# Recognizing an arginine-rimmed hydrophobic patch

A hydrophobic patch bordered by arginines poses a double problem: a binder must cover the nonpolar surface while accommodating long, flexible, charged side chains that are well solvated in water. Here the site belongs to holo-[acyl-carrier-protein] synthase from Salmonella enteritidis PT4, and the binder is an antibody Fv. All structures and mutational effects come from computation, not from experiment.

The target sequence is: MAILGLGTDIVEIARIEAVISRSGERLARRVLSDNEWAIWETHQQPVRFLAKRFAVKEAAAKAFGTGIRNGLAFNQFEVFNDELGKPRLRLWGEALTLAEKLGVAHMHVTLADERHYACATVILES

The starting Fv is: VH: QVQLVQSGAEVKKPGASVKVSCKAFGYNFLQYDIHWVRQAPGQGLEWVGWIDPLDGETNYAQKFQGRVTMTRDTSISTAYMELSRLRSDDTAVYYCARPDSLFLPIAIWGQGTMVTVSS VL: DIQMTQSPSSVSASVGDRVTIACRASESISSSLNWYQQRPGKAPQLLIYAASKLQSGVPSRFSGSGSGTDFTLTINSLQPEDFATYYCQQDYTLTWTFGGGTKLEIK

Co-folded model of the target and the binder:
């Protein structure tokens, strides 16, 4: 019925690549949910996969108005595609608790990328 | 509201050890590395190392390898840096700090802890 | 093990001047270079990351450039609040290093 929040984020893919090349799985573990991790391990473009997921999760945190604060963690936000291929967001743990407390009924996700950047927008709706 | 609060000043004799604490507030302690940076009086910044609070993995600057130990207690969101076999040239302000986000550099600093090593 | 060399070690300038500070890496660090400002008695503050990207809240008179081994920080139209020590820092490797610092004195 009403928009509860809106967030957008832009991620430079080369920066993600630089950090991951030295830190490997450690930082991916912090970003990805268990389901996303299973996909990431065999993904043909792991850096771009991670960058896109990260952009959505930063955008979601901004839409909540909190950033990644308090008990929130990036791996509590899970990005998946529905049967039409549309990106969707599923929440776990403290992120789910926060969404329920705020009365979030619907979450809308859009994602775009090009050679150098990934961009995501998240809308939270009652 | 995100902040890092460090333990108070320490005075030590050469050969002793010091353990500085850094308590995290306002964010999920497991989400970001904690870095330690020191600065001797009138001198520049010197990176000491980092700890991953999730599993305790560490990475130390070569200069401190063998003398520094970083640990954490996740139940109280606190990181620790212990420096052993202290020398007078270890006299410095020791800062803890964390990145602004996972893929960005250090931007959030503790207030610093003065450690004085004197005979 | 990447050594970061700053020059000059100090500089004296007037309000309104343009100041340029140099930082050289002992080997290529691509664009993985950050600039910090430290005022007396305070913790350092991030100014620029990834060689040229301005941290949120930093005035546009600050800019950074360079890649590979040679980097510069430029302050246009120097203000009284800009007197401080400036440090470059590489985060290209897992073992971070800082430059020796450049003290900016404003007359």
């Amino acid at each position: 019925m009403a928009i509860l929040g809106l967030g957008t984020d832009i991620v430079e893919i080369a920066r993600i690549e630089a950090v991951i090349s030295r830190s490997g799985e450690r930082l991916a573990r912090r970003v990805l949910s268990d389901n996303e991790w299973a996909i990431w391990e065999t993904h043909q473009q792991p850096v771009r996969f991670l960058a896109k997921r990260f952009a959505v999760k930063e955008a979601a945190a901004k839409a909540f108005g909190t950033g990644i604060r308090n008990g929130l963690a990036f791996n509590q936000f899970e990005v998946f595609n529905d049967e039409l291929g549309k990106p969707r967001l599923r929440l776990w743990g403290e992120a789910l608790t926060l969404a329920e407390k705020l009365g979030v009924a619907h979450m809308h996700v859009t994602l775009a990328d090009e050679r150098h950047y990934a961009c995501a927008t998240v809308i939270l709706e009652s | 509201q995100v902040q890092l609060v460090q333990s108070g000043a320490e005075v030590k004799k050469p050969g002793a050890s010091v353990k500085v604490s850094c308590k995290a507030f306002g964010y999920n302690f497991l989400q970001y590395d904690i870095h330690w940076v020191r600065q001797a009086p009138g001198q520049g910044l010197e990176w000491v190392g980092w700890i991953d609070p999730l599993d305790g993995e560490t990475n130390y600057a070569q200069k401190f390898q063998g003398r520094v130990t970083m640990t954490r207690d996740t139940s109280i969101s606190t990181a620790y840096m212990e420096l052993s076999r202290l020398r007078s040239d270890d006299t410095a302000v020791y800062y803890c700090a964390r990145p602004d986000s996972l893929f960005l550099p250090i931007a959030i600093w503790g207030q610093g802890t003065m450690v004085t090593v004197s005979s | 093990d990447i050594q970061m060399t700053q020059s000059p070690s100090s500089v004296s300038a007037s309000v309104g001047d343009r100041v340029t500070i140099a930082c050289r890496a002992s080997e290529s660090i691509s664009s993985s270079l950050n600039w910090y400002q430290q005022r007396p008695g305070k913790a350092p503050q991030l100014l620029i990351y990834a060689a040229s990207k301005l941290q949120s809240g930093v005035p546009s008179r600050f800019s950074g450039s360079g890649s590979g081994t040679d980097f510069t920080l430029t302050i246009n139209s120097l203000q009284p609040e800009d007197f401080a020590t400036y440090y470059c820092q590489q985060d290209y490797t897992l073992t971070w290093t800082f430059g020796g610092g450049t003290k900016l004195e404003i007359k």

HC and LC mark the binder's heavy and light chains, each numbered sequentially rather than by an antibody scheme.

At the outset, HC L102 and F103 of CDR-H3 rest on a surface that includes target I16, V19, L27, F54 and F74. HC D33 and D52 form salt bridges with target R26 and R30, CDR-H1 follows the target loop around N70, and CDR-L3 faces target R15 and R22. Each candidate is compared with the baseline, the best design up to that point.

## CDR-L3 and CDR-H1 at the flanks of the patch

The first candidate changes D to E at LC position 91. The aspartate forms a salt bridge with target R15, and its backbone hydrogen-bonds to target R22. Predicted affinity is essentially unchanged, and the mutation is set aside. The longer glutamate keeps these interactions and also pairs with R22, but the backbone hydrogen bond between HC G26 and target N70 disappears. Gain and loss may offset each other.

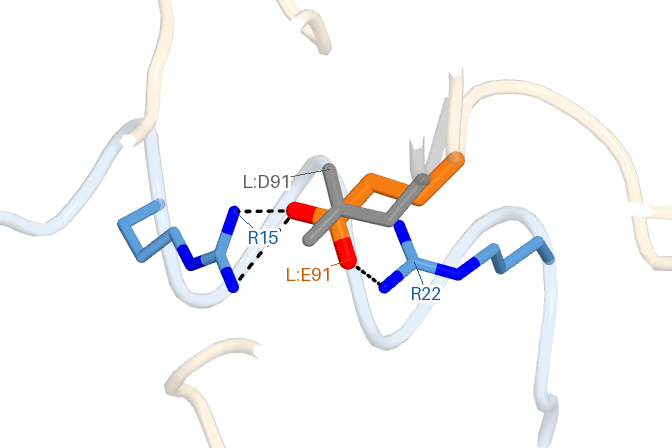
D to E at LC position 91 beside target R15 and R22, with the old side chain gray, the new one orange and target residues blue. In every panel, a dashed line is a polar contact in that particular model; some don't hold up in repeat predictions, and the text doesn't count them.

Next comes Q to M at HC position 31. The glutamine lies against target A73 and hydrogen-bonds to the backbone of target F74, while its own backbone bonds to target R30. The mutation is predicted to diminish binding. Methionine keeps the bond to R30 and contacts R30, A73 and F74, but this packing apparently fails to replace the amide's hydrogen bond.

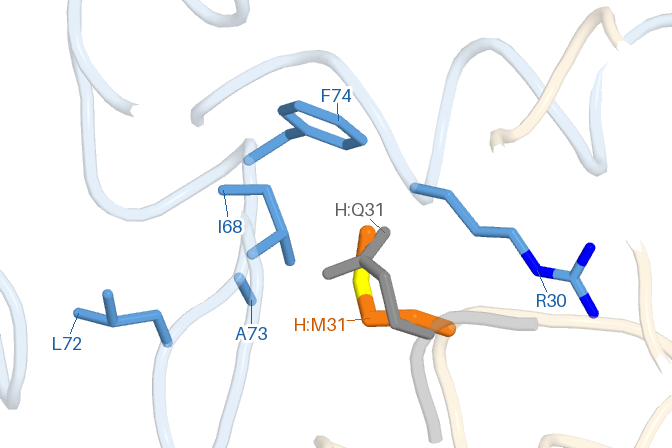
Q to M at HC position 31, with target R30, I68, L72, A73 and F74.

In the same loop, Y to Q at HC position 27 replaces a ring that only grazes target I68, R69 and N70. Predicted affinity is far lower. The complex cannot be modelled reliably, so contacts offer no explanation. The tyrosine may support the shape of CDR-H1, a role that would need little direct contact with the target.

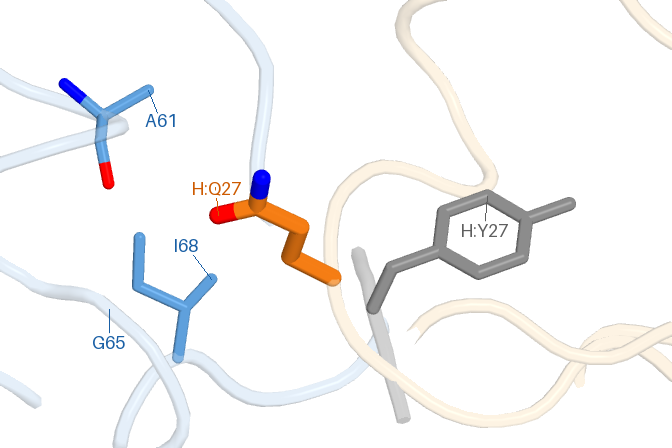
Y to Q at HC position 27, with the old binder overlaid on the new pose near target A61, G65 and I68.

A broader candidate combines G to Y at HC position 26, Q to I at HC position 31, E to W at HC position 57 and D to Y at LC position 91. In the baseline, G26 and Q31 hydrogen-bond to the target backbone at N70 and F74 respectively, E57 brushes target R26, and D91 pairs with target R15. The combination is computed to be strongly unfavorable and yields no trustworthy binding geometry. Added bulk and the removal of acids near arginines are plausible causes, but no single mutation can be blamed.

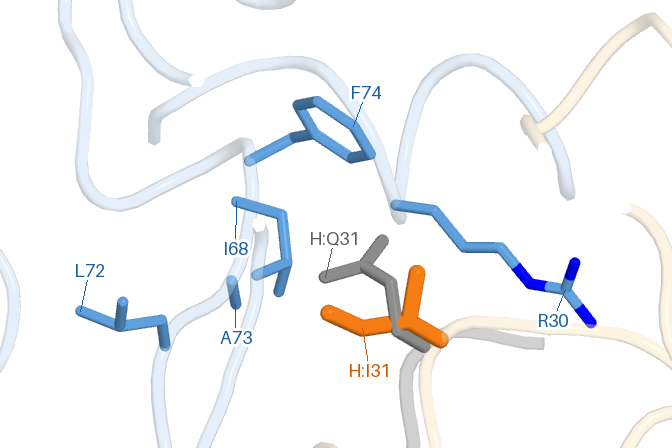
Q to I at HC position 31, with target R30, I68, L72, A73 and F74.

The mutation Y to W at LC position 92 enlarges a ring in marginal contact with target R22. This candidate is probably a poorer predicted binder. Tryptophan engages R22 no more closely, and HC F103 gains contact with target L50; neither observation explains the apparent decline.

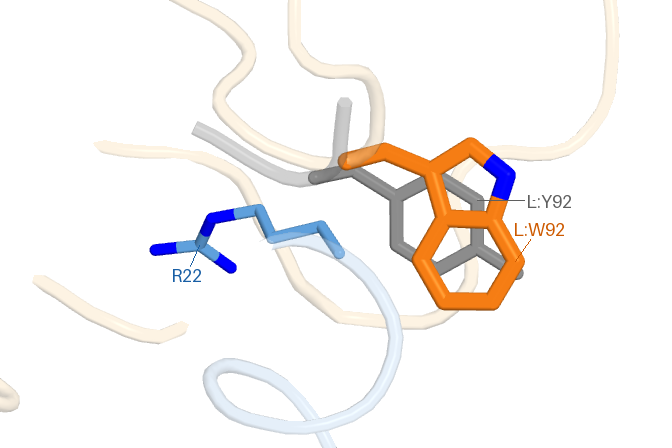
Y to W at LC position 92, beside target R22.

Another candidate joins Q to M at HC position 31, D to N at HC position 55, S to T at LC position 31 and L to D at LC position 94. HC Q31 bonds to the target F74 backbone and LC L94 leans on target R22, while the other two have no persistent partner. Predicted binding stays about level, so the starting design remains the baseline.

The methionine again contacts target R30, A73 and F74, and the new aspartate only skims R22. CDR-H3 contacts also shift: HC F103 exchanges target I16 and I20 for S23 and R26, and HC S101 loses its hydrogen bond to target E58. Since methionine alone is unfavorable, the other mutations together seem to compensate.

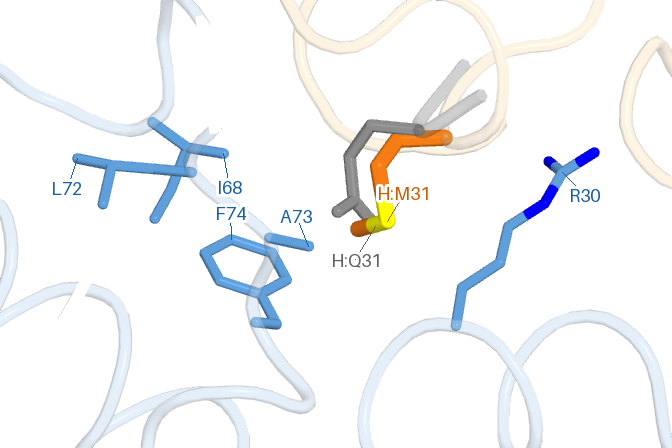
Q to M at HC position 31 within the combined candidate, near target R30, A73 and F74.

With Q to F at HC position 31, an aromatic ring replaces the amide that bonds to the target F74 backbone. The change is predicted to impair binding severely, and the placement of the Fv becomes uncertain. Like methionine and isoleucine, phenylalanine cannot make that hydrogen bond. Its rigid ring may also be harder to accommodate than flexible methionine.

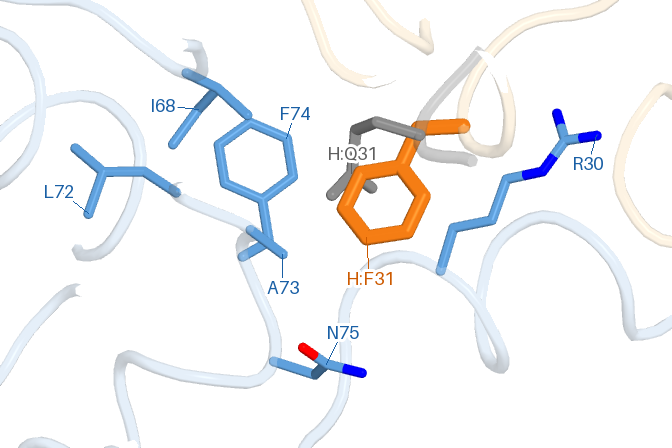
Q to F at HC position 31, with target R30, I68 and L72 through N75.

## Around target R22 and the N70 loop

The next candidate carries only L to D at LC position 94, replacing the leucine that rests against target R22. It is predicted to boost binding and becomes the baseline. The aspartate sits at the fringe of target R22, S23 and R26 without a steady salt bridge. Longer-range attraction to this positive surface is a likely explanation, since charges need not touch to interact.

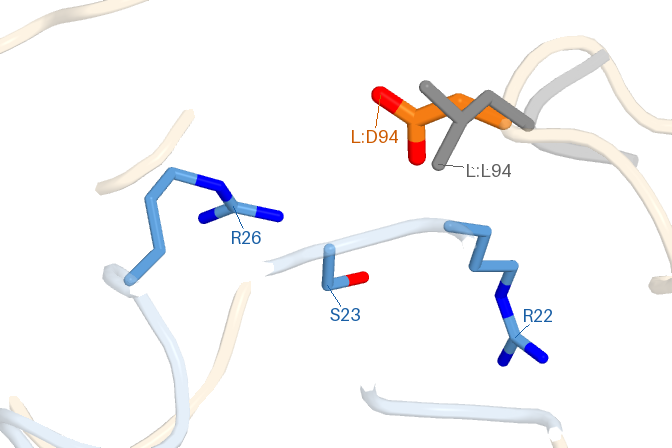
L to D at LC position 94, with target R22, S23 and R26.

On this baseline, N to H at HC position 28 alters a residue whose backbone hydrogen-bonds to that of target N70. The effect is computed to be roughly neutral, and asparagine stays. Histidine preserves the bond and adds packing against target G71, L72 and A73. Losses elsewhere, including the bonds from HC G26 to target N70 and HC S101 to target E58, may cancel the gains.

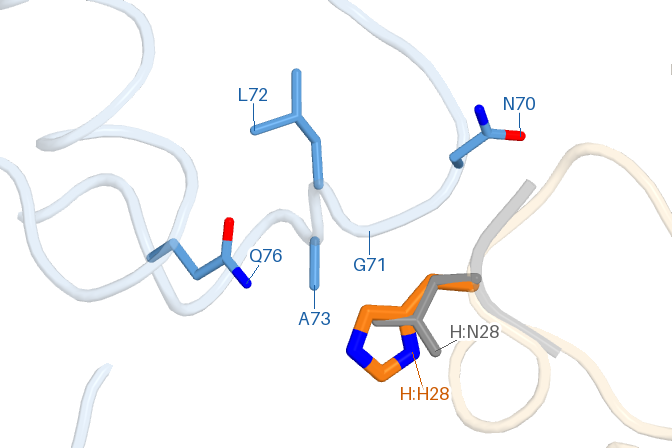
N to H at HC position 28, with target N70 through A73 and Q76.

The mutation D to E at LC position 91 now returns in the presence of LC D94. Here D91 pairs with target R15 and meets target R22 through packing and a backbone hydrogen bond. Predicted affinity is higher, and the glutamate is carried forward. It forms salt bridges with both arginines, presumably thanks to its extra methylene, and this time no contact is lost elsewhere. The same mutation is neutral alongside LC L94, so its value evidently depends on its neighbors.

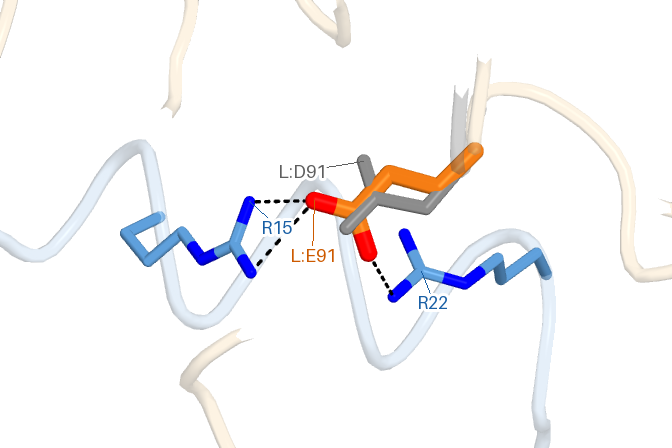
D to E at LC position 91 in the LC D94 background, with target R15 and R22.

With both LC acids in place, Q to M at HC position 31 again removes the amide that bonds to the target F74 backbone. The result is a poorer predicted binder, and the baseline stands. Methionine touches target I68, A73 and F74, while nearby loop contacts rearrange and HC G26 and S101 lose their hydrogen bonds to the target. Trading polar interactions for packing again seems costly.

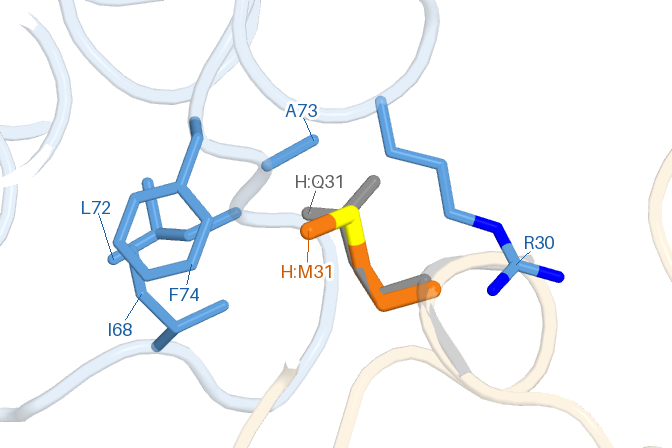
Q to M at HC position 31 in the LC E91 and D94 background, near target I68, A73 and F74.

A further candidate makes the change N to Y at HC position 28, where the backbone pairs with target N70. Predicted affinity hardly moves, and the mutation is not retained. Tyrosine keeps that bond and lies against target A73. The similar results for asparagine, histidine and tyrosine suggest that this position works mainly through its backbone.

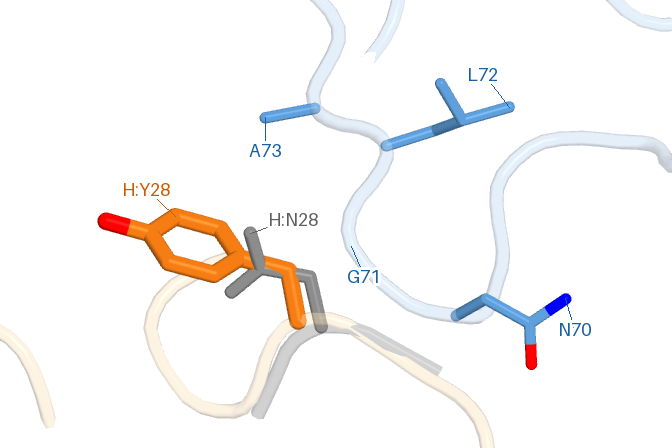
N to Y at HC position 28, with target N70, G71, L72 and A73.

## The CDR3 loops and the periphery

The following candidate combines Q to M at HC position 31, D to N at HC position 55, L to K at HC position 104 and W to F at LC position 96. Beforehand, Q31 engages target R30, A73 and F74, and D55 has no stable contact. L104 and W96 lightly touch target R15 and R22, respectively. The set is predicted to improve binding, and all four mutations enter the baseline.

LC F96 now packs against target R22, and LC D94 gains a salt bridge to that arginine. HC M31 keeps the backbone bond to target R30 and contacts A73 and F74. HC K104 stays marginal, HC N55 remains unengaged, and HC S101 loses its bond to target E58. The smaller ring may let R22 settle among the LC acids, but no candidate isolates that effect. Methionine, unfavorable alone, may simply be carried by its companions.

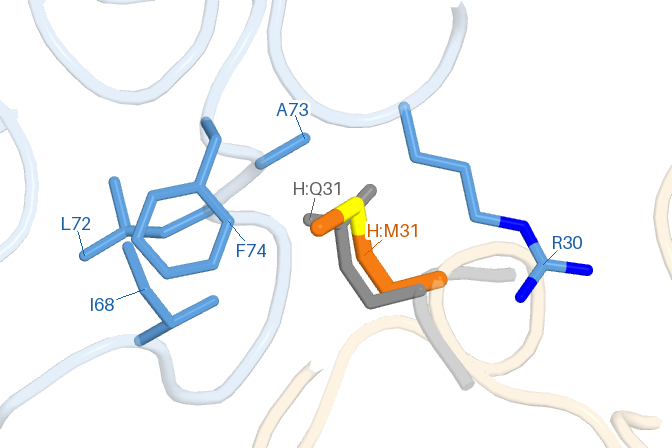
Q to M at HC position 31, one of this candidate's four mutations, with target R30, I68, L72, A73 and F74.

In CDR-L2, S to N at LC position 52 changes a residue with no lasting target contact. Predicted binding is about the same, and serine stays. Asparagine likewise finds no partner, which fits the neutral result, although HC M31 gains contact with target R30 and the salt bridge from LC D94 to target R22 is lost.

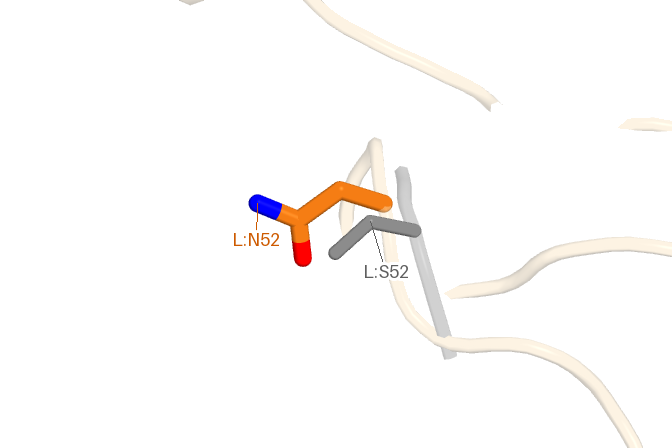
S to N at LC position 52, with no target residue near enough to be shown.

## The interface as a whole

The best design carries M31, N55 and K104 in the HC and E91, D94 and F96 in the LC. It is a far better predicted binder than the starting Fv, and its interface is modelled with confidence.

Its sequence is: VH: QVQLVQSGAEVKKPGASVKVSCKAFGYNFLMYDIHWVRQAPGQGLEWVGWIDPLNGETNYAQKFQGRVTMTRDTSISTAYMELSRLRSDDTAVYYCARPDSLFKPIAIWGQGTMVTVSS VL: DIQMTQSPSSVSASVGDRVTIACRASESISSSLNWYQQRPGKAPQLLIYAASKLQSGVPSRFSGSGSGTDFTLTINSLQPEDFATYYCQQEYTDTFTFGGGTKLEIK

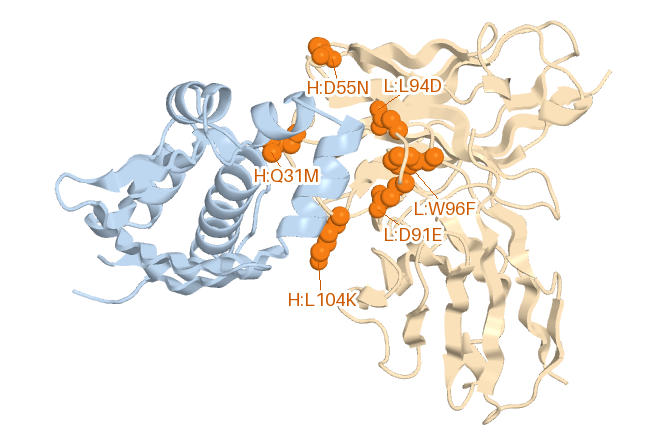
The final complex, with the target pale blue, the binder pale orange and side chains that differ from the start as orange spheres.

The predictions favor a hydrophobic center surrounded by complementary charges. HC L102 and F103 cover the nonpolar patch, HC D33 and D52 pair with target R26 and R30, HC W50 lies against R26, and LC K53 pairs with target E12. These positions are never varied, so their importance is inferred from contacts alone. The clearest preference is for acids facing target R15 and R22: aspartate at LC position 94 and, alongside it, glutamate at LC position 91. Phenylalanine at LC position 96 fits this arrangement, though it is tested only in combination.

Along the target's N70 loop, the predictions favor preserving backbone hydrogen bonds and keeping HC Y27, while HC position 28 tolerates larger side chains. HC position 31 prefers glutamine in every single-mutation comparison, with methionine acceptable only in combination. The changes to avoid are phenylalanine at HC position 31, glutamine at HC position 27, several bulky substitutions at once around the rim and, probably, tryptophan at LC position 92.